User: What is the target, and where does the antibody sit on it?

Model: It is a cyanobacterial acyl carrier protein, possibly one domain of a larger chain. The antibody Fv covers a mostly helical surface that mixes acidic and aromatic side chains.

User: Here is the target: MAKENIQVGANASDTESTSKTPTEVQQWLKNYVAELMEVAPETIDIGIPFDRYGLDSSAAIGLTGDLEDWLGIELDPTLLYDYPTIKALTQYLTTTVIAK

And here is the starting Fv: VH: EVQLQESGPSLVKPSQTLSLTCSVTGDSIASGKSSWIRKFPGNKLEYMGYIRDGGFTLYHPSLKSRISITRDTSKNQYYLQLNSVTTEDTATYYCARGNLDYWGQGTSVTVSS VL: DIVLTQSPATLSVTPGDSVSLSCRASQSVSKNLHWYQQKSHESPRLLIKYASTLESGIPSRFSGSGSGTDFTLSINSVETEDFGMYFCQQDMSPILTFGGGTKLEIK

Computed backbone of the complex, before any changes:
Amino acid sequence: MAKENIQVGANASDTESTSKTPTEVQQWLKNYVAELMEVAPETIDIGIPFDRYGLDSSAAIGLTGDLEDWLGIELDPTLLYDYPTIKALTQYLTTTVIAK
Amino acid sequence: EVQLQESGPSLVKPSQTLSLTCSVTGDSIASGKSSWIRKFPGNKLEYMGYIRDGGFTLYHPSLKSRISITRDTSKNQYYLQLNSVTTEDTATYYCARGNLDYWGQGTSVTVSS
Amino acid sequence: DIVLTQSPATLSVTPGDSVSLSCRASQSVSKNLHWYQQKSHESPRLLIKYASTLESGIPSRFSGSGSGTDFTLSINSVETEDFGMYFCQQDMSPILTFGGGTKLEIK
């Protein structure tokens, strides 16, 4: 019921008021990096920087846009530079952006 | 009132390239996610991939070697190319926008000699 | 890949019956599971998002439940316009996957 009204049209992710947990955010990010690397998500180390996984600037922009859509929140384009690991990014999102 | 319309050939020969167009009205494709999905005989759906802001693409791993999704933002159209098709590529092809909130009506493509 | 398995493959009912359709995920998708209806000669239509949230304009006889790996779509008192295909879909991974579908048909 207490839904964040971020207007991105009628897409499924922005009409849900359920907050994302740290576990869900971490798993989503692991799935994303795993898809780009064509490996199983279980093999992804959350402490390794995105650029060490070979994430180039185009993929970083793509990940950030997909993450915005998934969360229903606008995100800073420098996000992956400022929080360069799944661990750091998950902590920032869940303690500062989503939890407020 | 976002509307999507697929267009392209209904018959393609094996080993050729399938080329489809999605024409979009009521929204700009310059931002957001523009996807292709296909439905096989037997009603199985496969998410083929997308193109989004900045031209970033992400493709289903089984298609990665032969798929290309591109766009022309000035025409508000995006495109599917699928190379080296076989009869297993016979399907109804849909374009879709966003988190699959808007779908085209679908276009039936048969791959046959 | 996250595999979604729907059962039954076909469900034959009389209008007025109440039914449940199952979707199981090969790994947890939390609540990131959505339900679509596809009637003959139409494109898919979103019914339920995030396992249990009814999309605007969808009749209240539709409901969804579940989290993690086991999900259910329920239709209370099936109407003639409800016959068609039903698909579940997950977005916990950027390559989206769909279940194999359940065909709801008249008995």
């Amino acid at each position: 019921m207490a839904k964040e009204n971020i207007q991105v049209g009628a897409n499924a992710s922005d009409t849900e008021s359920t907050s994302k947990t740290p576990t869900e955010v971490q798993q989503w990010l692991k799935n994303y990096v795993a898809e780009l690397m064509e490996v199983a998500p279980e093999t992804i180390d959350i402490g390794i920087p995105f650029d060490r996984y070979g994430l180039d600037s185009s993929a970083a922009i793509g990940l950030t846009g997909d993450l915005e859509d998934w969360l229903g929140i606008e995100l800073d384009p420098t996000l992956l530079y400022d929080y360069p690991t799944i661990k750091a990014l998950t902590q920032y999102l869940t303690t500062t952006v989503i939890a407020k | 009132e976002v509307q999507l319309q697929e267009s392209g050939p209904s018959l393609v020969k094996p080993s050729q390239t399938l080329s489809l167009t999605c024409s979009v009205t009521g929204d700009s494709i310059a931002s957001g996610k523009s996807s292709w999905i296909r439905k096989f005989p037997g009603n199985k759906l496969e998410y083929m991939g997308y193109i989004r802001d900045g031209g970033f693409t992400l493709y289903h791993p089984s298609l990665k070697s032969r798929i290309s999704i591109t766009r022309d933002t000035s025409k508000n159209q995006y495109y599917l190319q699928l190379n080296s098709v076989t009869t297993e590529d016979t399907a109804t092809y849909y374009c879709a926008r966003g988190n699959l909130d808007y779908w085209g009506q679908g276009t039936s493509v048969t791959v046959s000699s | 890949d996250i595999v979604l398995t729907q059962s039954p493959a076909t469900l034959s009912v009389t209008p007025g019956d109440s039914v449940s359709l199952s979707c199981r995920a090969s790994q947890s998708v939390s609540k990131n599971l959505h339900w679509y209806q596809q009637k003959s000669h139409e494109s898919p239509r979103l019914l339920i998002k995030y396992a249990s949230t009814l999309e605007s304009g969808i009749p209240s006889r539709f409901s969804g439940s579940g989290s993690g790996t086991d999900f259910t779509l329920s239709i209370n008192s099936v109407e003639t316009e409800d016959f068609g295909m039903y698909f579940c879909q997950q977005d916990m991974s950027p390559i989206l996957t769909f279940g194999g579908g359940t065909k709801l048909e008249i008995k």

How should I read your answers?

Model: Every structure and outcome is a computer prediction, unconfirmed by experiment. Each variant is compared with the parent sequence, the best design so far. Numbering runs sequentially along each chain, and residues without a heavy-chain or light-chain label are the target's.

User: What happens with heavy-chain leucine 58 to histidine plus light-chain asparagine 32 to serine?

Model: The leucine grazes Leu36, and the asparagine grazes Lys20 and Trp70. The prediction comes out level. Histidine rests against Glu35 and Leu36 and serine hydrogen-bonds to Trp70, but these contacts bring no net gain, so the parent stays.

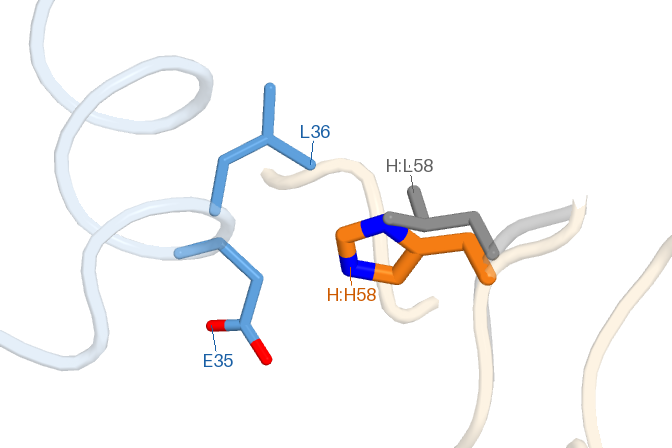
Heavy-chain leucine 58 to histidine by Glu35 and Leu36, with the old side chain gray, the new orange and target residues blue. These views use one predicted model apiece and draw its polar contacts as dashes; the description keeps to bonds found in a majority of the models.

User: And light-chain lysine 31 to arginine with isoleucine 95 to arginine?

Model: The lysine has no steady contact, while the isoleucine lies against Glu35. This variant comes out ahead in the prediction and becomes the parent sequence. The pose shifts, light-chain Arg95 forms a salt bridge with Glu35, and light-chain Arg31 brushes Thr18. Light-chain Asp1 also leaves the like-charged Glu35. Better charge matching may help, though neither substitution can take the credit alone.

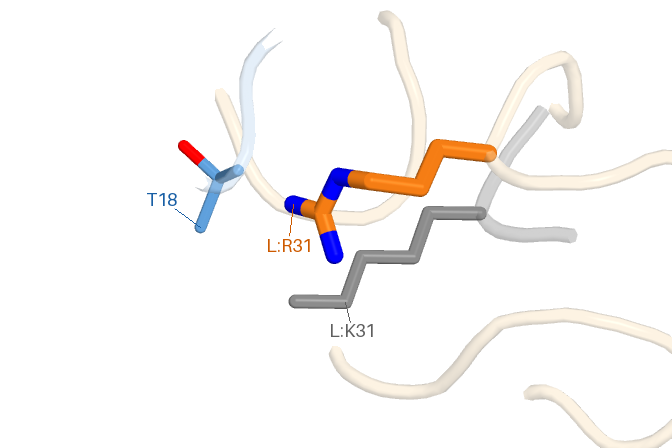
Light-chain lysine 31 to arginine beside Thr18.

User: What about heavy-chain arginine 52 to lysine with light-chain proline 94 to threonine?

Model: The arginine lies over Gly62 and Gly65 and forms salt bridges with Asp66 and Asp69. The proline sits against Tyr32 and Glu35. The modelled interaction gets much weaker, and no reliable pose emerges. Lysine may bridge two carboxylates less well than arginine's broad tip does, but the threonine could also be responsible.

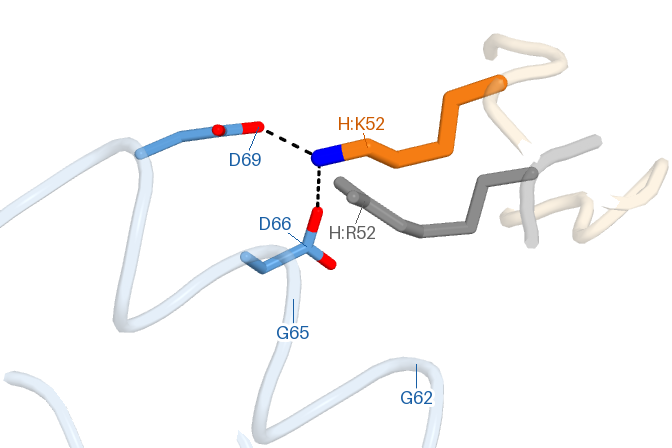
Heavy-chain arginine 52 to lysine near Gly62, Gly65, Asp66 and Asp69.

User: Suppose the only substitution is light-chain proline 94 to tryptophan.

Model: Giving up the proline against Tyr32 and Glu35 puts this variant behind in the prediction. Tryptophan touches the same pair, but the pose moves, and hydrogen bonds from heavy-chain Tyr50 to Tyr32 and light-chain Asn32 to Trp70 disappear. The ring is probably too bulky here.

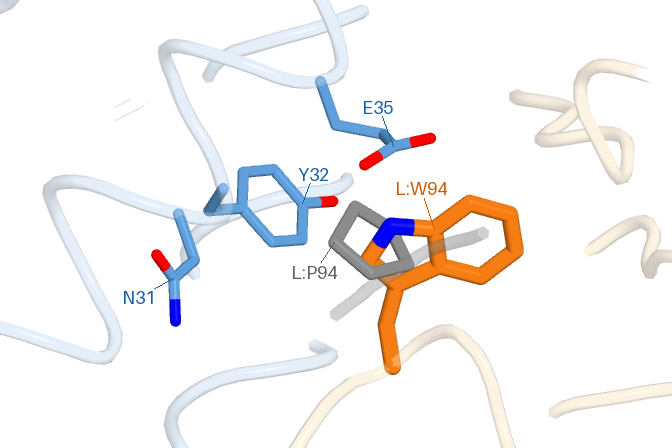
Light-chain proline 94 to tryptophan near Asn31, Tyr32 and Glu35.

User: How about heavy-chain arginine 52 to asparagine with light-chain serine 30 to arginine?

Model: The original arginine pairs with Asp66 and Asp69, and the serine hydrogen-bonds to Glu24. The variant falls far behind, with no dependable predicted pose. Short, neutral asparagine cannot replace those salt bridges, a plausible cause, although the two substitutions are not separated.

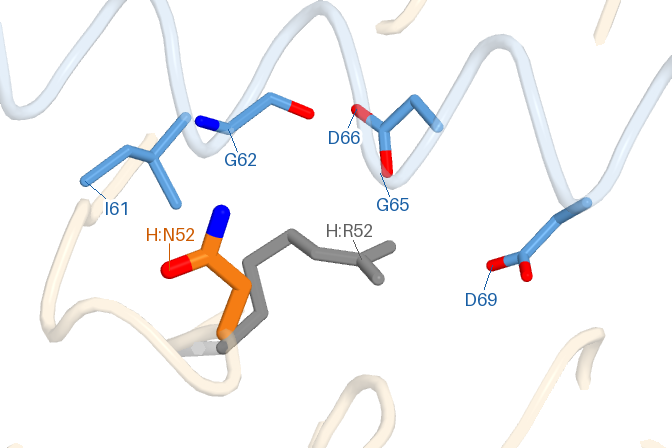
Heavy-chain arginine 52 to asparagine, overlaid on the parent's pose near Gly62, Gly65, Asp66 and Asp69.

User: What does light-chain aspartate 91 to serine do?

Model: The aspartate only skims Trp28. With serine, the modelled interaction gets stronger, and this becomes the parent sequence. Serine skims Trp28 too, while light-chain Asn32 gains a hydrogen bond to Glu24. Removing a negative charge facing an acidic target may let the neighbouring loop settle better.

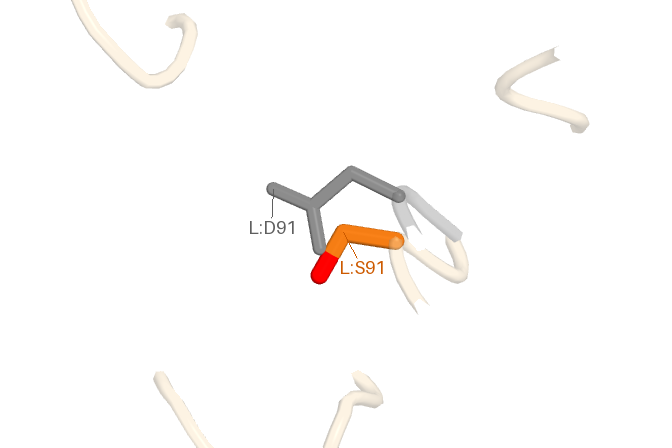
Light-chain aspartate 91 to serine, with no target residue near enough to draw.

User: And reverting light-chain arginine 95 to isoleucine?

Model: The arginine rests on Glu35 and forms a salt bridge with it. Reverting leaves the prediction about even. Isoleucine keeps the packing, so the bridge seems dispensable in this background. The parent retains arginine.

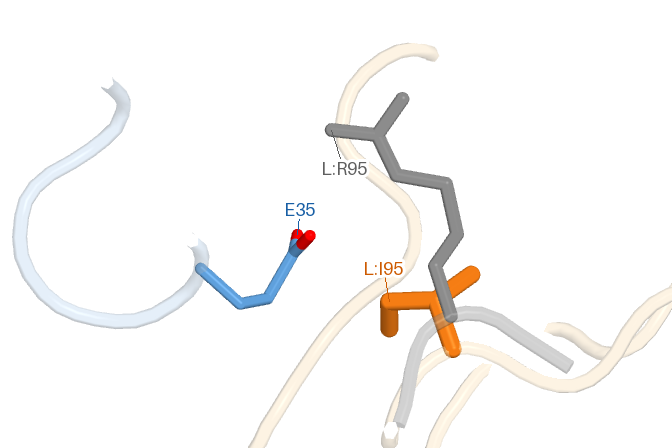
Light-chain arginine 95 to isoleucine beside Glu35.

User: What of light-chain asparagine 32 to aspartate?

Model: The asparagine hydrogen-bonds to Glu24 and Trp70 and leans on the latter. The modelled interaction weakens. In a shifted pose, aspartate keeps Trp70 and gains a salt bridge with Lys20, but loses Glu24. Repulsion from that glutamate probably outweighs the new bridge.

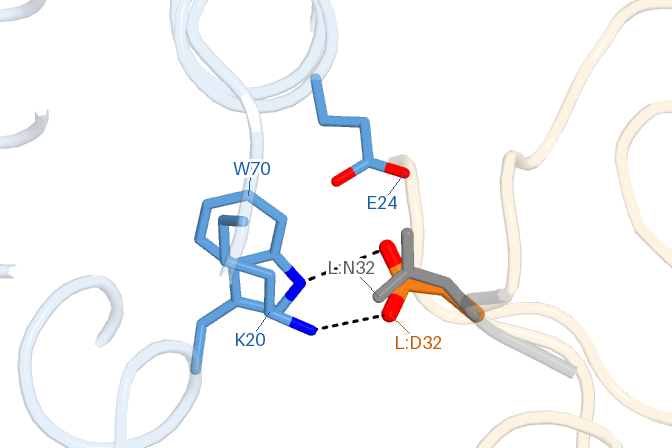
Light-chain asparagine 32 to aspartate among Lys20, Glu24 and Trp70.

User: How do light-chain tyrosine 50 to histidine and serine 93 to asparagine fare together?

Model: The tyrosine lies against Trp70 and the serine against Asn31. The prediction hardly moves, so the parent stays. Histidine just reaches Lys20, and the new asparagine brushes Asn31 and Glu35. Added hydrogen bonds, from heavy-chain Asn99 to the Asp69 backbone and light-chain Asn32 to Lys20, may offset the looser packing.

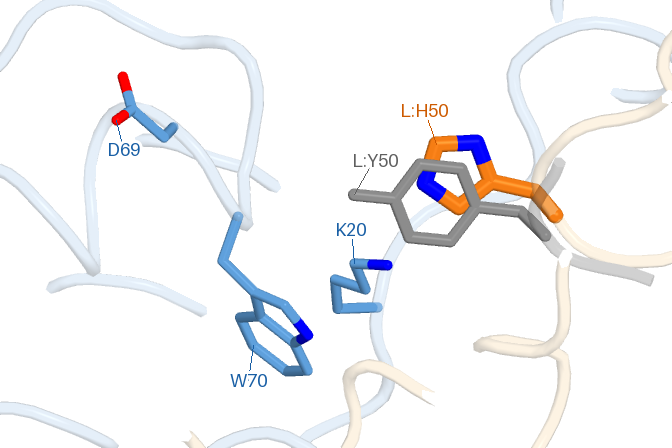
Light-chain tyrosine 50 to histidine near Lys20, Asp69 and Trp70.

User: And light-chain arginine 31 to lysine with serine 93 to tyrosine?

Model: In this parent, the arginine hydrogen-bonds to the Ser17 backbone and rests on Thr18, while the serine touches Asn31. The variant draws level in the prediction and is not adopted. Lysine only grazes Glu24, and tyrosine keeps the Asn31 contact, suggesting room for a larger residue there.

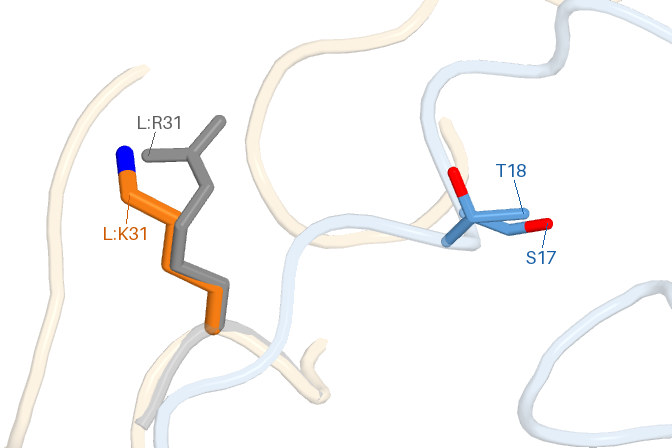
Light-chain arginine 31 to lysine near Ser17 and Thr18.

User: What about heavy-chain tyrosine 50 to leucine?

Model: The tyrosine hydrogen-bonds to Tyr32 and Asp66. The modelled interaction stays about the same, as does the parent. Leucine makes neither bond and scarcely reaches Asp66, so the contacts do not explain this tolerance.

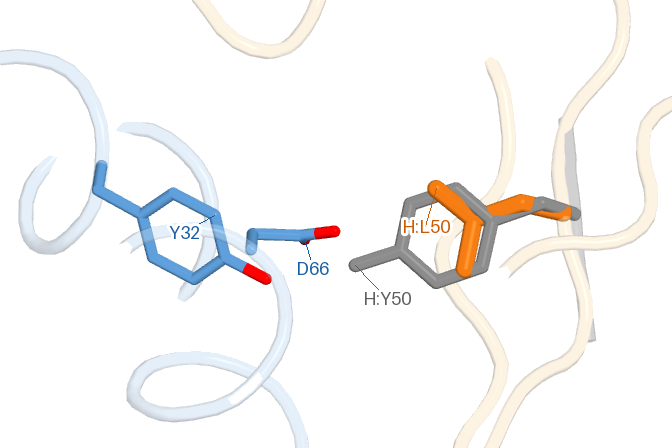
Heavy-chain tyrosine 50 to leucine near Tyr32 and Asp66.

User: And light-chain arginine 31 to lysine by itself?

Model: Losing the arginine's hold on Ser17 and Thr18 makes no clear predicted difference. Lysine lightly touches Ser17 and Glu24, so either flexible, positive side chain seems to serve. Arginine remains.

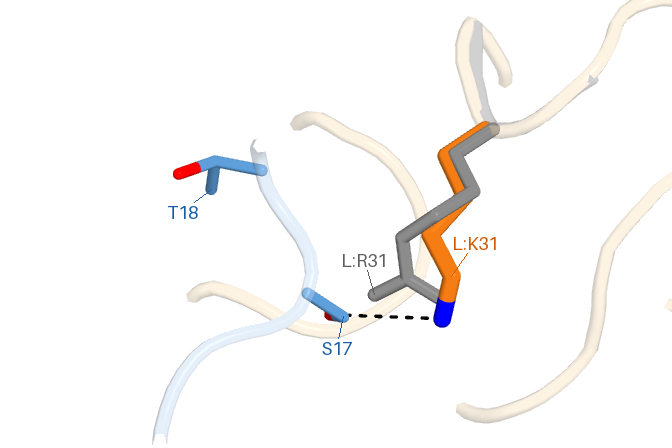
Light-chain arginine 31 to lysine, as a single substitution, near Ser17 and Thr18.

User: What does light-chain proline 94 to leucine give?

Model: The proline now nestles against Asn31, Tyr32 and Glu35. Leucine comes out far behind in the prediction. It keeps Tyr32 but trades the other two for Trp28 and Asp66. Since tryptophan also loses ground, proline's compact ring or its backbone constraint probably matters more than hydrophobic bulk.

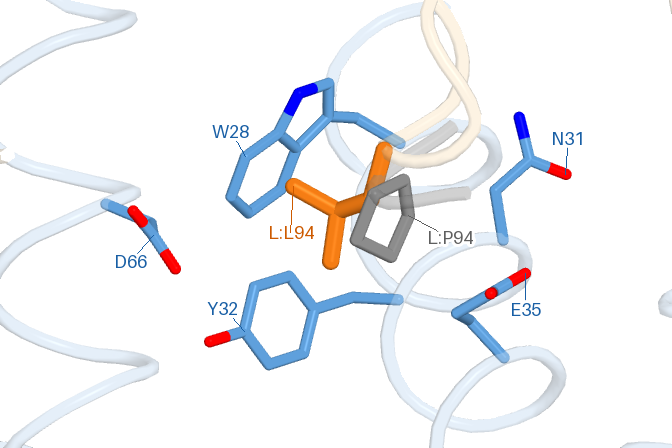
Light-chain proline 94 to leucine among Trp28, Asn31, Tyr32, Glu35 and Asp66.

User: How about heavy-chain tyrosine 59 to arginine?

Model: The tyrosine makes only glancing contact with Glu35. The prediction is essentially unchanged, and the parent stands. Arginine also just grazes Glu35, apparently too distant for a salt bridge.

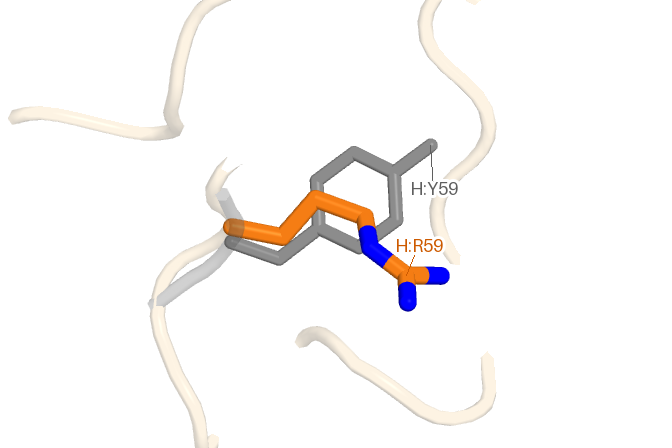
Heavy-chain tyrosine 59 to arginine, with no target residue near enough to draw.

User: And heavy-chain arginine 52 to glutamate with asparagine 99 to lysine?

Model: The arginine bridges Asp66 and Asp69, and the asparagine brushes Asp69. The modelled interaction becomes much weaker. Glutamate puts a negative charge beside Asp66, and the pose shifts. The new lysine rests on Asp69 and heavy-chain Lys33 forms a salt bridge with it, without rescuing the variant. Charge reversal is the likely cause, though it is not isolated.

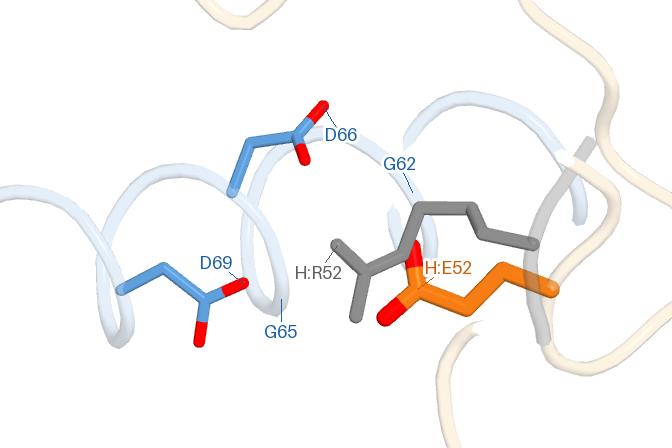
Heavy-chain arginine 52 to glutamate near Gly62, Gly65, Asp66 and Asp69.

User: What happens with light-chain arginine 31 to tyrosine?

Model: Replacing the arginine that touches Ser17 and Thr18 leaves the variant behind in the prediction. Tyrosine lies against Ser17 without the backbone hydrogen bond. Lysine lacks that bond too and holds level, so lost charge or ring stiffness is the likelier reason.

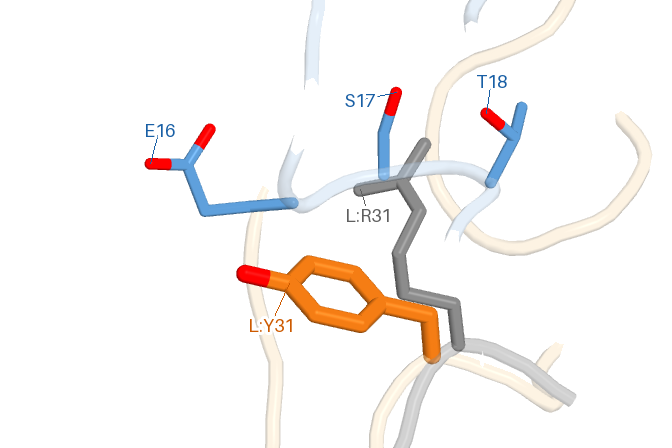
Light-chain arginine 31 to tyrosine near Glu16, Ser17 and Thr18.

User: And light-chain arginine 31 to tryptophan?

Model: The same Ser17 and Thr18 contacts are at stake. Here the modelled interaction weakens sharply. Tryptophan also rests on Ser17, and its larger neutral ring presumably suits this polar edge even less.

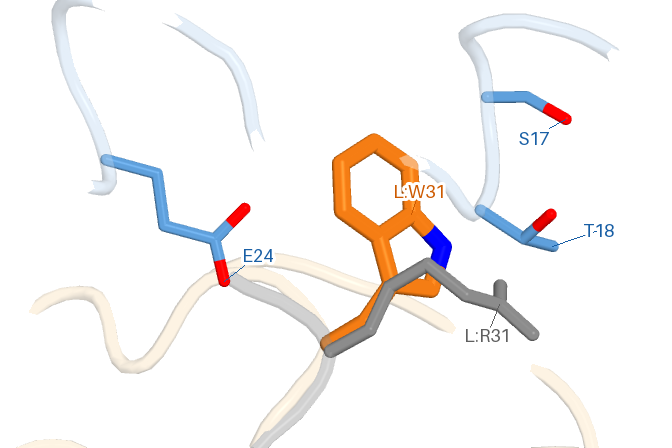
Light-chain arginine 31 to tryptophan near Ser17, Thr18 and Glu24.

User: Which design is best overall, and what does this target want?

Model: The best carries light-chain lysine 31 to arginine, aspartate 91 to serine and isoleucine 95 to arginine. It comes out far ahead of the start in the prediction, with a confidently modelled interface.

Its sequence is: VH: EVQLQESGPSLVKPSQTLSLTCSVTGDSIASGKSSWIRKFPGNKLEYMGYIRDGGFTLYHPSLKSRISITRDTSKNQYYLQLNSVTTEDTATYYCARGNLDYWGQGTSVTVSS VL: DIVLTQSPATLSVTPGDSVSLSCRASQSVSRNLHWYQQKSHESPRLLIKYASTLESGIPSRFSGSGSGTDFTLSINSVETEDFGMYFCQQSMSPRLTFGGGTKLEIK

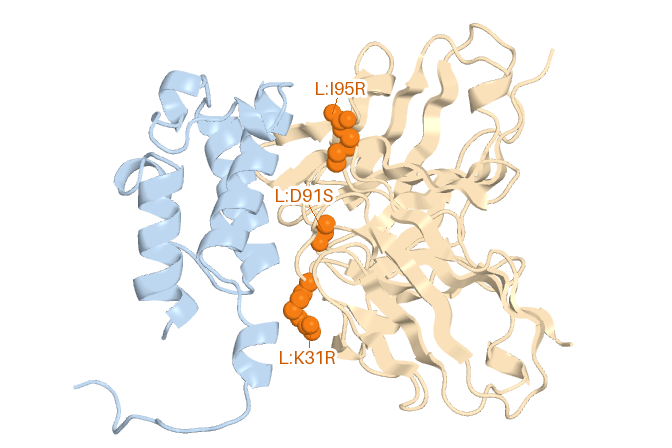
The final complex, with the target pale blue, the binder pale orange and side chains differing from the start as orange spheres.

The predictions favor heavy-chain Arg52 across Asp66 and Asp69, though it is only ever replaced alongside another substitution. They also favor compact light-chain Pro94 against Asn31, Tyr32 and Glu35, neutral light-chain Asn32 between Glu24 and Trp70, serine over aspartate at light-chain 91, and arginine or lysine at light-chain 31.

Heavy-chain Phe56 and light-chain Met92 supply hydrophobic packing, and heavy-chain Lys64 pairs with Glu38, but none of these is varied. Heavy-chain 50 and 59 and light-chain 93 and 95 tolerate the alternatives tried. The predictions argue against negative charges facing this acidic surface, bulky residues at light-chain 94 and aromatic rings at light-chain 31.